Interviewer: This site on the blue light sensor protein from Brevundimonas sets a largely nonpolar helix face beside a strand and loop with exposed backbone groups. How does a 70-residue helical minibinder cover the first while satisfying the second?

The target is: MGRLHRVLYASTATATTDSLLGVATILGESQRNNAQRDLTGALVAHRGQFIQVIEGPEEAIDGLLERLGRDPRHRDIRVLDRVQVERRSFEAWSMASAKVTPSVAPLLDRVVDGLGACPKETIEALRVAVT

The starting binder is: SNEIHFLLQLERRSPANDRLMARSYEALRRRDVPGLKRAVQRFAAEGGLTGEEAQRHLAIWSQIIRELQQ

Predicted starting complex, target first:
């Protein structure tokens, strides 16, 4: 059985995500790809950036990060944390989307502002937001 | 941008709602406009949305369908 990893990363949406069709296409591809590769997680959009936590087999996480590096629809990919874990914290099927609440917004602001993310706190806040 | 935010958030997350939304994305991937219209209507009716949320969902997906047909 492969080792389970969790990655927290952020990216800036490009101009190709300015239309509703473009965004829906990316979301549909992400859900399909995650389901096929045993990836689960949560995503939140905040201040022009996507902030995501993804869990899955190490090899699937490696593939995800490689694909993100080649995808012109995302810029400024920043891997904020990556750890091996014993079990999933995001049991959702392929991708949950989180609502930005007053309790989670300050953590996301730190990510967007580049002020030294608090990965454990951010991941826990996203876990609570989608549970 | 509010529309983008709404697309990224599902107020009533559940296995059933995830399956309903997956039908919309699969129809979009196949460019199956009649199937997409049906899937979108079904989610609006069965996804546990308020009336306002359902109207917004339909409006957003109607715009996506218009873009797809151009």
């Amino acid at each position: 059985m492969g080792r389970l990893h969790r990655v927290l990363y952020a990216s800036t949406a490009t101009a190709t995500t300015d239309s509703l069709l473009g965004v829906a296409t990316i979301l549909g591809e992400s859900q399909r790809n995650n389901a096929q590769r045993d990836l689960t997680g949560a995503l939140v959009a905040h201040r022009g950036q996507f902030i995501q936590v993804i869990e899955g087999p190490e090899e699937a996480i490696d593939g995800l990060l490689e694909r993100l590096g080649r995808d012109p629809r995302h810029r400024d990919i920043r891997v904020l944390d990556r750890v091996q874990v014993e079990r999933r914290s995001f049991e959702a099927w392929s991708m949950a989307s989180a609502k930005v609440t007053p309790s989670v917004a300050p953590l996301l602001d730190r990510v967007v502002d580049g002020l030294g993310a608090c990965p454990k706190e951010t991941i826990e806040a996203l876990r609570v937001a989608v549970t | 941008s509010n529309e983008i935010h709404f697309l990224l958030q599902l107020e009533r997350r559940s296995p059933a709602n995830d399956r309903l939304m997956a039908r919309s994305y699969e129809a979009l991937r196949r460019r199956d406009v009649p199937g997409l219209k049906r899937a979108v209507q079904r989610f609006a009716a069965e996804g546990g949305l308020t009336g306002e949320e359902a109207q917004r969902h339909l409006a957003i997906w109607s715009q996506i369908i218009r873009e797809l047909q151009q």

Designer: We can explore that through replacements in the binder, each variant built on and compared with the best design so far. All the structures and outcomes here are computed, not measured.

Interviewer: Take Leu8→Thr with Glu11→Gln, in the binder's first helix. Leu8 touches the target's Leu27, Leu43 and Ala45, and its backbone hydrogen-bonds to Ser97. Glu11 has no stable partner.

Designer: Predicted binding is greatly improved, and both are kept. The binder shifts: Thr8 rests on target Ala96 and bonds to the Ser97 backbone, while Gln11 bonds to target Gln31. Neutral polar groups probably suit this region, though neither replacement can be credited alone.

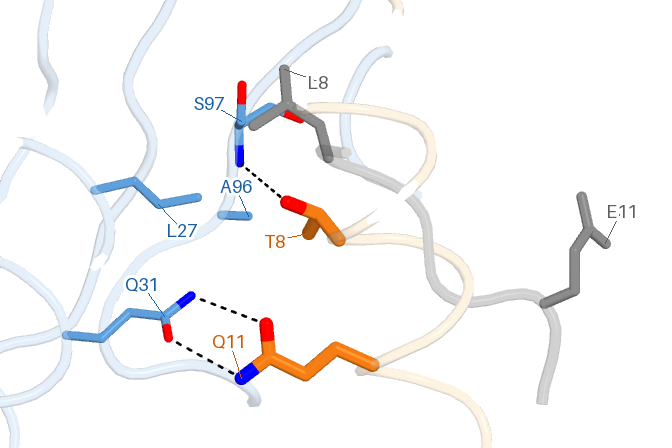
Leu8→Thr and Glu11→Gln near target Leu27, Gln31, Ala96 and Ser97, with the old binder laid onto the new pose, old side chains gray, new ones orange and target residues blue. Only one of the repeated predictions is pictured each time, with dashes for its possible hydrogen bonds; the text goes by what most predictions agree on, which may be fewer bonds.

Interviewer: Binder Arg12 lies against target Trp93 and hydrogen-bonds to the Val130 backbone. What does Arg12→Met do?

Designer: It reduces predicted binding, so arginine stays. Methionine still meets Trp93 but cannot donate that hydrogen bond, which may explain the loss.

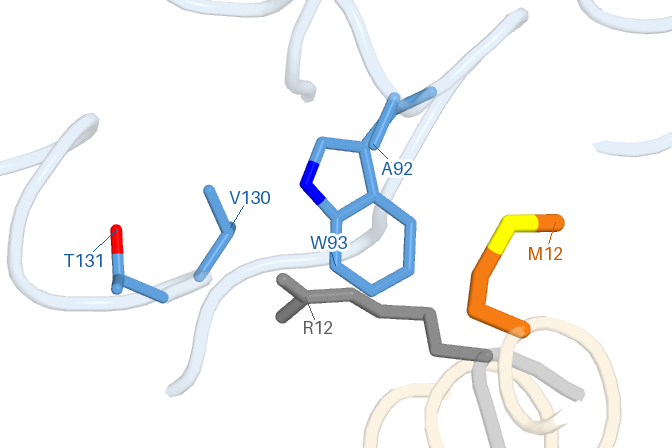
Arg12→Met beside target Trp93 and Val130.

Interviewer: And Ile60→Pro, in the fourth helix, where isoleucine only grazes target Leu20?

Designer: Predicted binding is sharply reduced. Proline grazes Leu20 too, but first-helix contacts rearrange, with binder Ile4 leaving target Leu20 and Ala24. Proline lacks the backbone amide hydrogen a helix needs, so it probably distorts the scaffold.

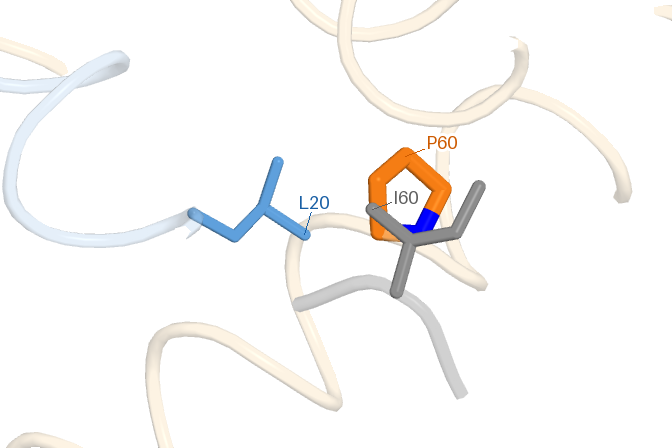
Ile60→Pro near target Leu20.

Interviewer: Suppose Arg12→Met, beside target Trp93 and Val130, comes with Ile64→Leu. Ile64, in the fourth helix, covers target Leu20 and Leu21.

Designer: The pair reduces predicted binding. Leu64 holds both contacts and adds target Ala24, while Met12 again lacks the backbone bond. Since Met12 is a setback by itself, leucine need not be at fault.

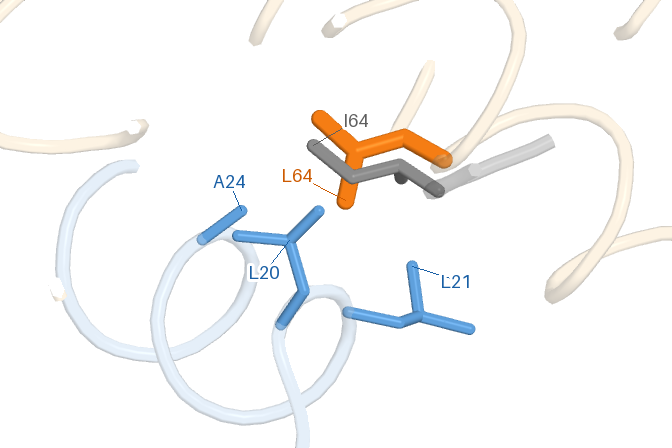
Ile64→Leu with target Leu20, Leu21 and Ala24.

Interviewer: One turn along, binder Glu67 touches target Leu21 and hydrogen-bonds to its backbone. What about Glu67→Ile?

Designer: Predicted binding is essentially unchanged, and glutamate stays. Isoleucine gives up the bond but still touches Leu21, as binder Leu28 now does. The bond may be dispensable, or nonpolar contact may compensate.

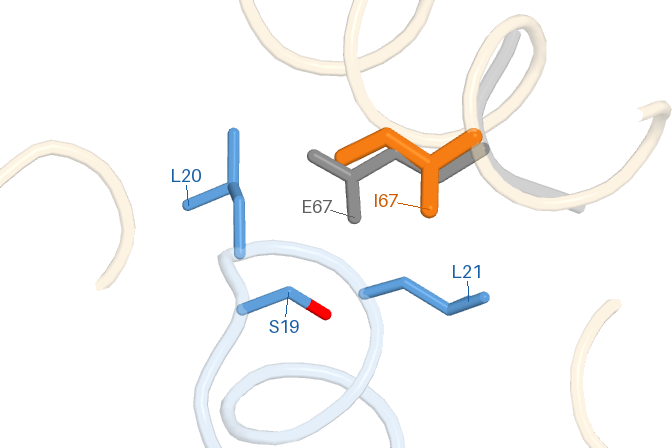
Glu67→Ile beside target Ser19, Leu20 and Leu21.

Interviewer: How about Tyr25→Phe with Leu68→Lys? Tyr25, in the second helix, lies over target Ala24 and Gly28, and Leu68, in the fourth, meets target Leu21.

Designer: Predicted binding is greatly reduced, and the binder has no reliable placement from which to read contacts. A charge beside Leu21 could be costly, as could losing the tyrosine hydroxyl, but this variant cannot separate them.

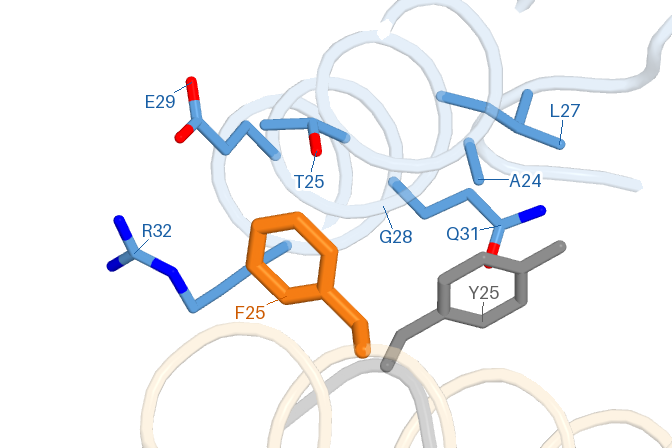
Tyr25→Phe near target Ala24 and Gly28, with the variant laid onto the earlier pose.

Interviewer: What happens with Ile64→Glu and Glu67→Ile together? Both original residues touch target Leu21, and Ile64 also touches Leu20.

Designer: There is a large reduction in predicted binding, and the pose becomes uncertain. Ile67 alone makes little difference, so suspicion falls on Glu64. Burying a carboxylate against leucines would strip away its water without offering a polar partner.

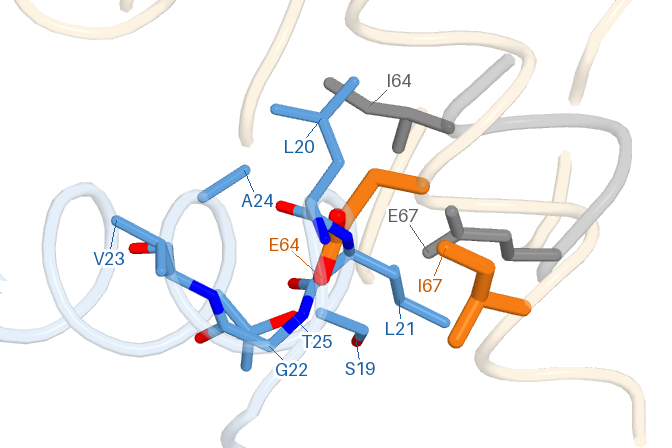
Ile64→Glu and Glu67→Ile near target Leu20 and Leu21, with the variant laid onto the earlier pose.

Interviewer: Back in the first helix, Ile4 contacts target Leu20, Val23, Ala24 and Ser97. What comes of Ile4→Leu?

Designer: Predicted binding is improved, making this the best design so far. Leu4 trades Ser97 for target Leu27 and keeps the rest. Moving the branch farther from the backbone seems to fit this nonpolar patch better. Elsewhere, binder His5 gains contact with target Val130, although Arg12 loses its bond there.

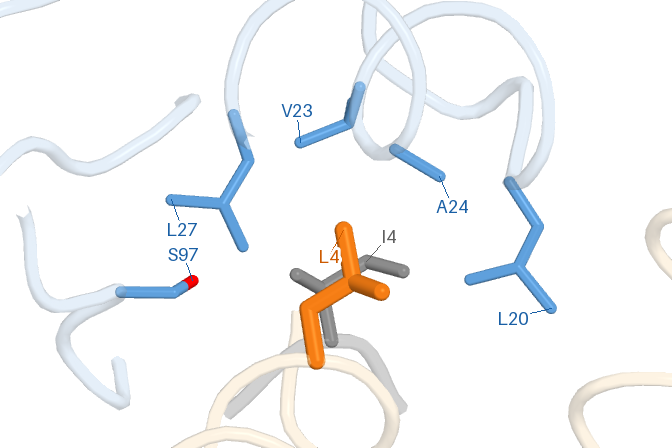
Ile4→Leu among target Leu20, Val23, Ala24, Leu27 and Ser97.

Interviewer: Binder Ile64 now touches target Leu20, Leu21 and Ala24. And if we make Ile64→Trp?

Designer: Predicted binding is strongly reduced, with no dependable pose. Tryptophan is hydrophobic too, so the likely trouble is fitting its bulky rings against the target helix.

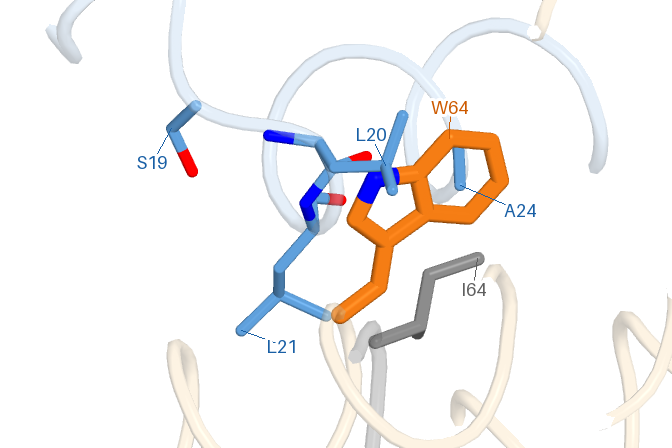
Ile64→Trp near target Leu20, Leu21 and Ala24, with the variant laid onto the earlier pose.

Interviewer: Consider Ile64→Phe on that same patch, along with Gln11→Ser, where glutamine bonds to target Gln31.

Designer: This variant greatly reduces predicted binding and leaves the binder's position unresolved. Phenylalanine may crowd the patch, as tryptophan seems to, and serine may be too short to reach Gln31. Either or both could be responsible.

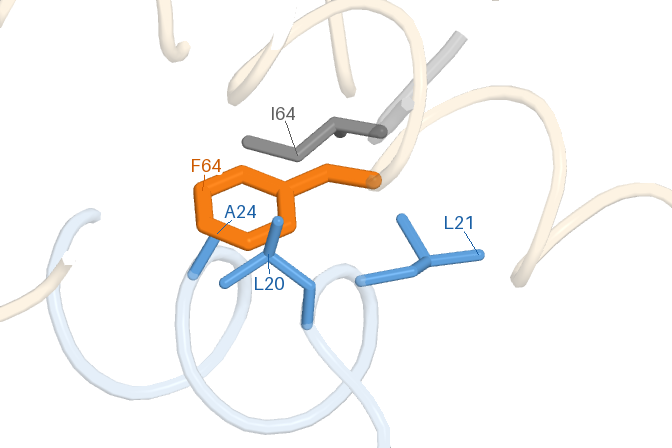
Ile64→Phe near target Leu20, Leu21 and Ala24, with the variant laid onto the earlier pose.

Interviewer: Binder Thr8 currently sits against target Trp93, Ala96 and Ser97. How does Thr8→Gln fare?

Designer: Predicted binding is about the same, so threonine remains. Gln8 keeps those neighbors and bonds to the target backbone at Met95 and Ser97, but binder Gln11 loses its bond to Gln31. The gains and losses may cancel.

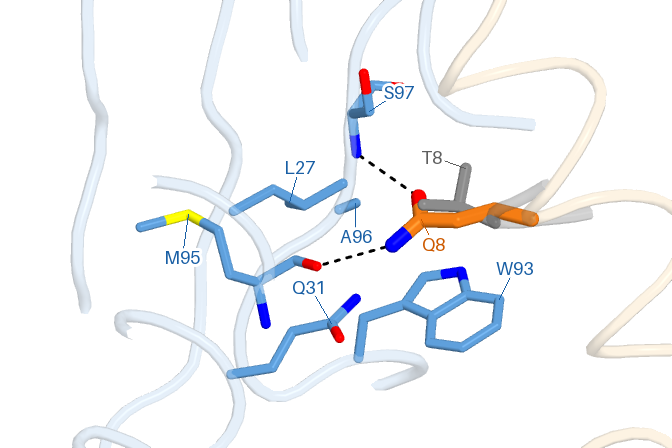
Thr8→Gln with target Gln31, Trp93, Met95, Ala96 and Ser97.

Interviewer: What of Leu4→Met, where leucine covers target Leu20, Val23, Ala24 and Leu27?

Designer: That leaves predicted binding effectively unchanged, and Leu4 stays. Methionine reaches the same residues, suggesting that a flexible nonpolar chain of similar size serves equally well.

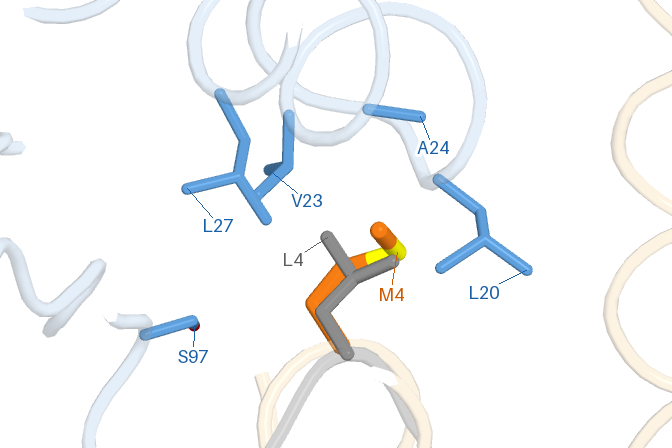
Leu4→Met among target Leu20, Val23, Ala24 and Leu27.

Interviewer: Now pair Gln11→Ala with Glu67→Asp. Gln11 bonds to target Gln31, while Glu67 touches target Leu21 and bonds to its backbone and to Ser19.

Designer: Predicted binding is much reduced. Ala11 merely brushes target Trp93, and the shorter Asp67 touches Leu21 without either bond. Losing polar anchors at both positions together may be the cause, since other variants lose a bond at just one with little effect.

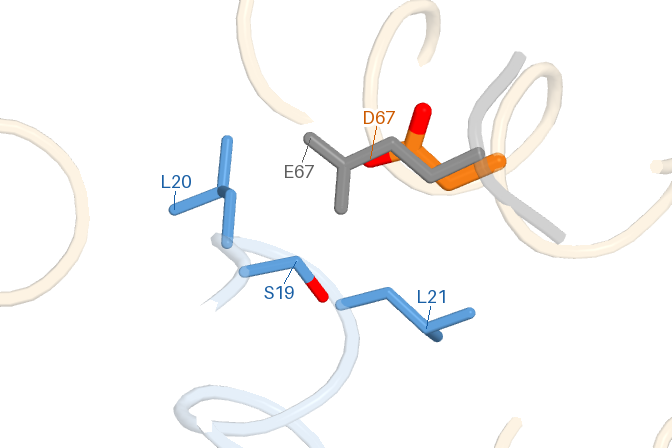
Glu67→Asp beside target Ser19, Leu20 and Leu21.

Interviewer: His5, in the first helix, bonds to the target's Ser97 backbone and nestles against Ala98, Lys99 and Val130. What follows from His5→Tyr?

Designer: A steep reduction in predicted binding. The binder shifts, Tyr5 finds no lasting contact, and Leu4 comes away from target Leu20, Val23 and Ala24. The longer ring probably cannot reproduce histidine's fit and hydrogen-bond geometry.

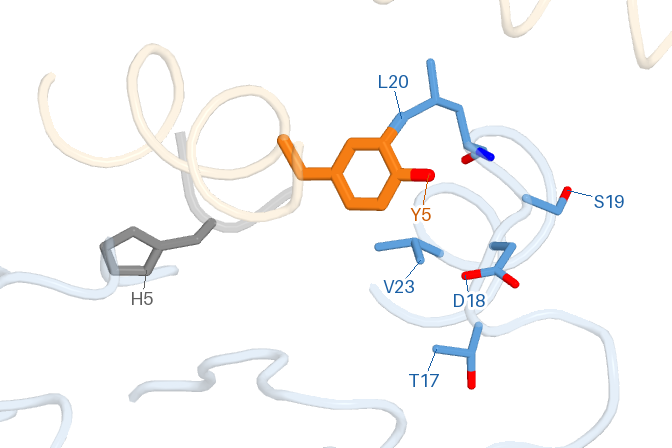
His5→Tyr with target Thr17, Asp18, Ser19, Leu20 and Val23, the old binder laid onto the new pose.

Interviewer: In the best design so far, Arg12 touches only target Trp93. What does Arg12→Tyr give?

Designer: Improved predicted binding, and it is carried forward. Tyr12 lies against Trp93 and hydrogen-bonds to the target backbone at Ser94 and Met95. A ring with a polar tip plausibly serves both needs of this loop, whereas methionine offers only nonpolar contact.

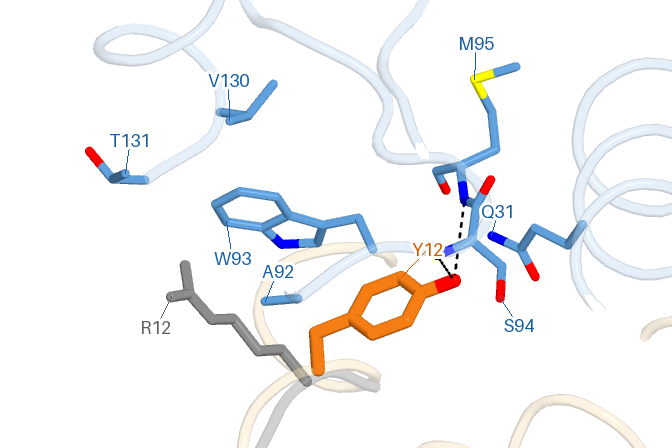
Arg12→Tyr beside target Trp93, Ser94 and Met95.

Interviewer: And Glu67→Tyr, with glutamate still touching target Leu21 and bonding to its backbone?

Designer: Predicted binding is about level, so Glu67 is retained. Tyrosine touches Leu21 without the bond, and binder Ile64 loses its contact there. As with isoleucine, the position appears tolerant.

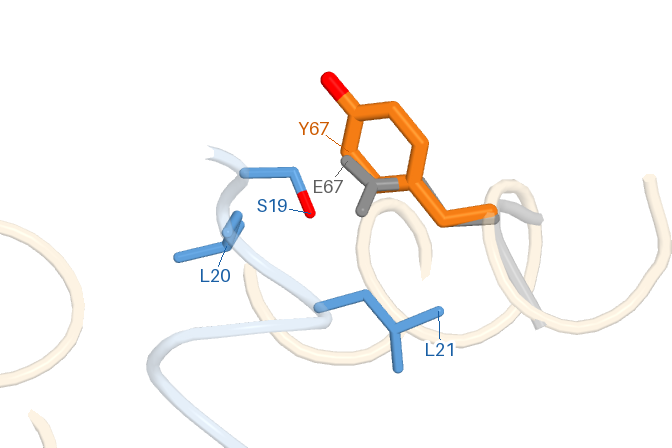
Glu67→Tyr beside target Ser19, Leu20 and Leu21.

Interviewer: Which design comes out best overall?

Designer: The one carrying Ile4→Leu, Leu8→Thr, Glu11→Gln and Arg12→Tyr, all in the first helix. Its predicted binding is greatly improved over the start, and its interface is modelled with confidence.

Its sequence is: SNELHFLTQLQYRSPANDRLMARSYEALRRRDVPGLKRAVQRFAAEGGLTGEEAQRHLAIWSQIIRELQQ

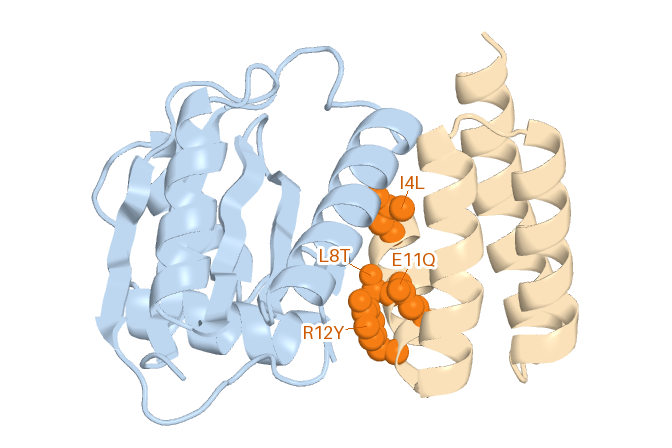
The whole final complex, with the target pale blue, the binder pale orange and side chains that differ from the start as orange spheres.

Interviewer: So what does this target want from a binder?

Designer: The predictions favor a first helix that spans both kinds of surface. Binder position 4 suits leucine or methionine against target Leu20, Val23, Ala24 and Leu27. Histidine at 5 and threonine or glutamine at 8 engage the target backbone at Ser97. Glutamine at 11 reaches target Gln31, though its own contribution is not isolated, and tyrosine at 12 covers target Trp93 while bonding to the neighboring backbone.

From the other helices, binder Tyr25 and Leu28 cover target Ala24, and Ile64 and Leu68 meet the Leu20 and Leu21 patch. A medium-sized aliphatic residue is favored at 64, while 67 accepts glutamate, isoleucine or tyrosine.

The predictions argue against tyrosine at 5, methionine at 12, proline at 60 and tryptophan at 64. Less certainly, because the evidence comes from paired replacements, they also discourage phenylalanine or glutamate at 64, lysine at 68 and shortening Gln11.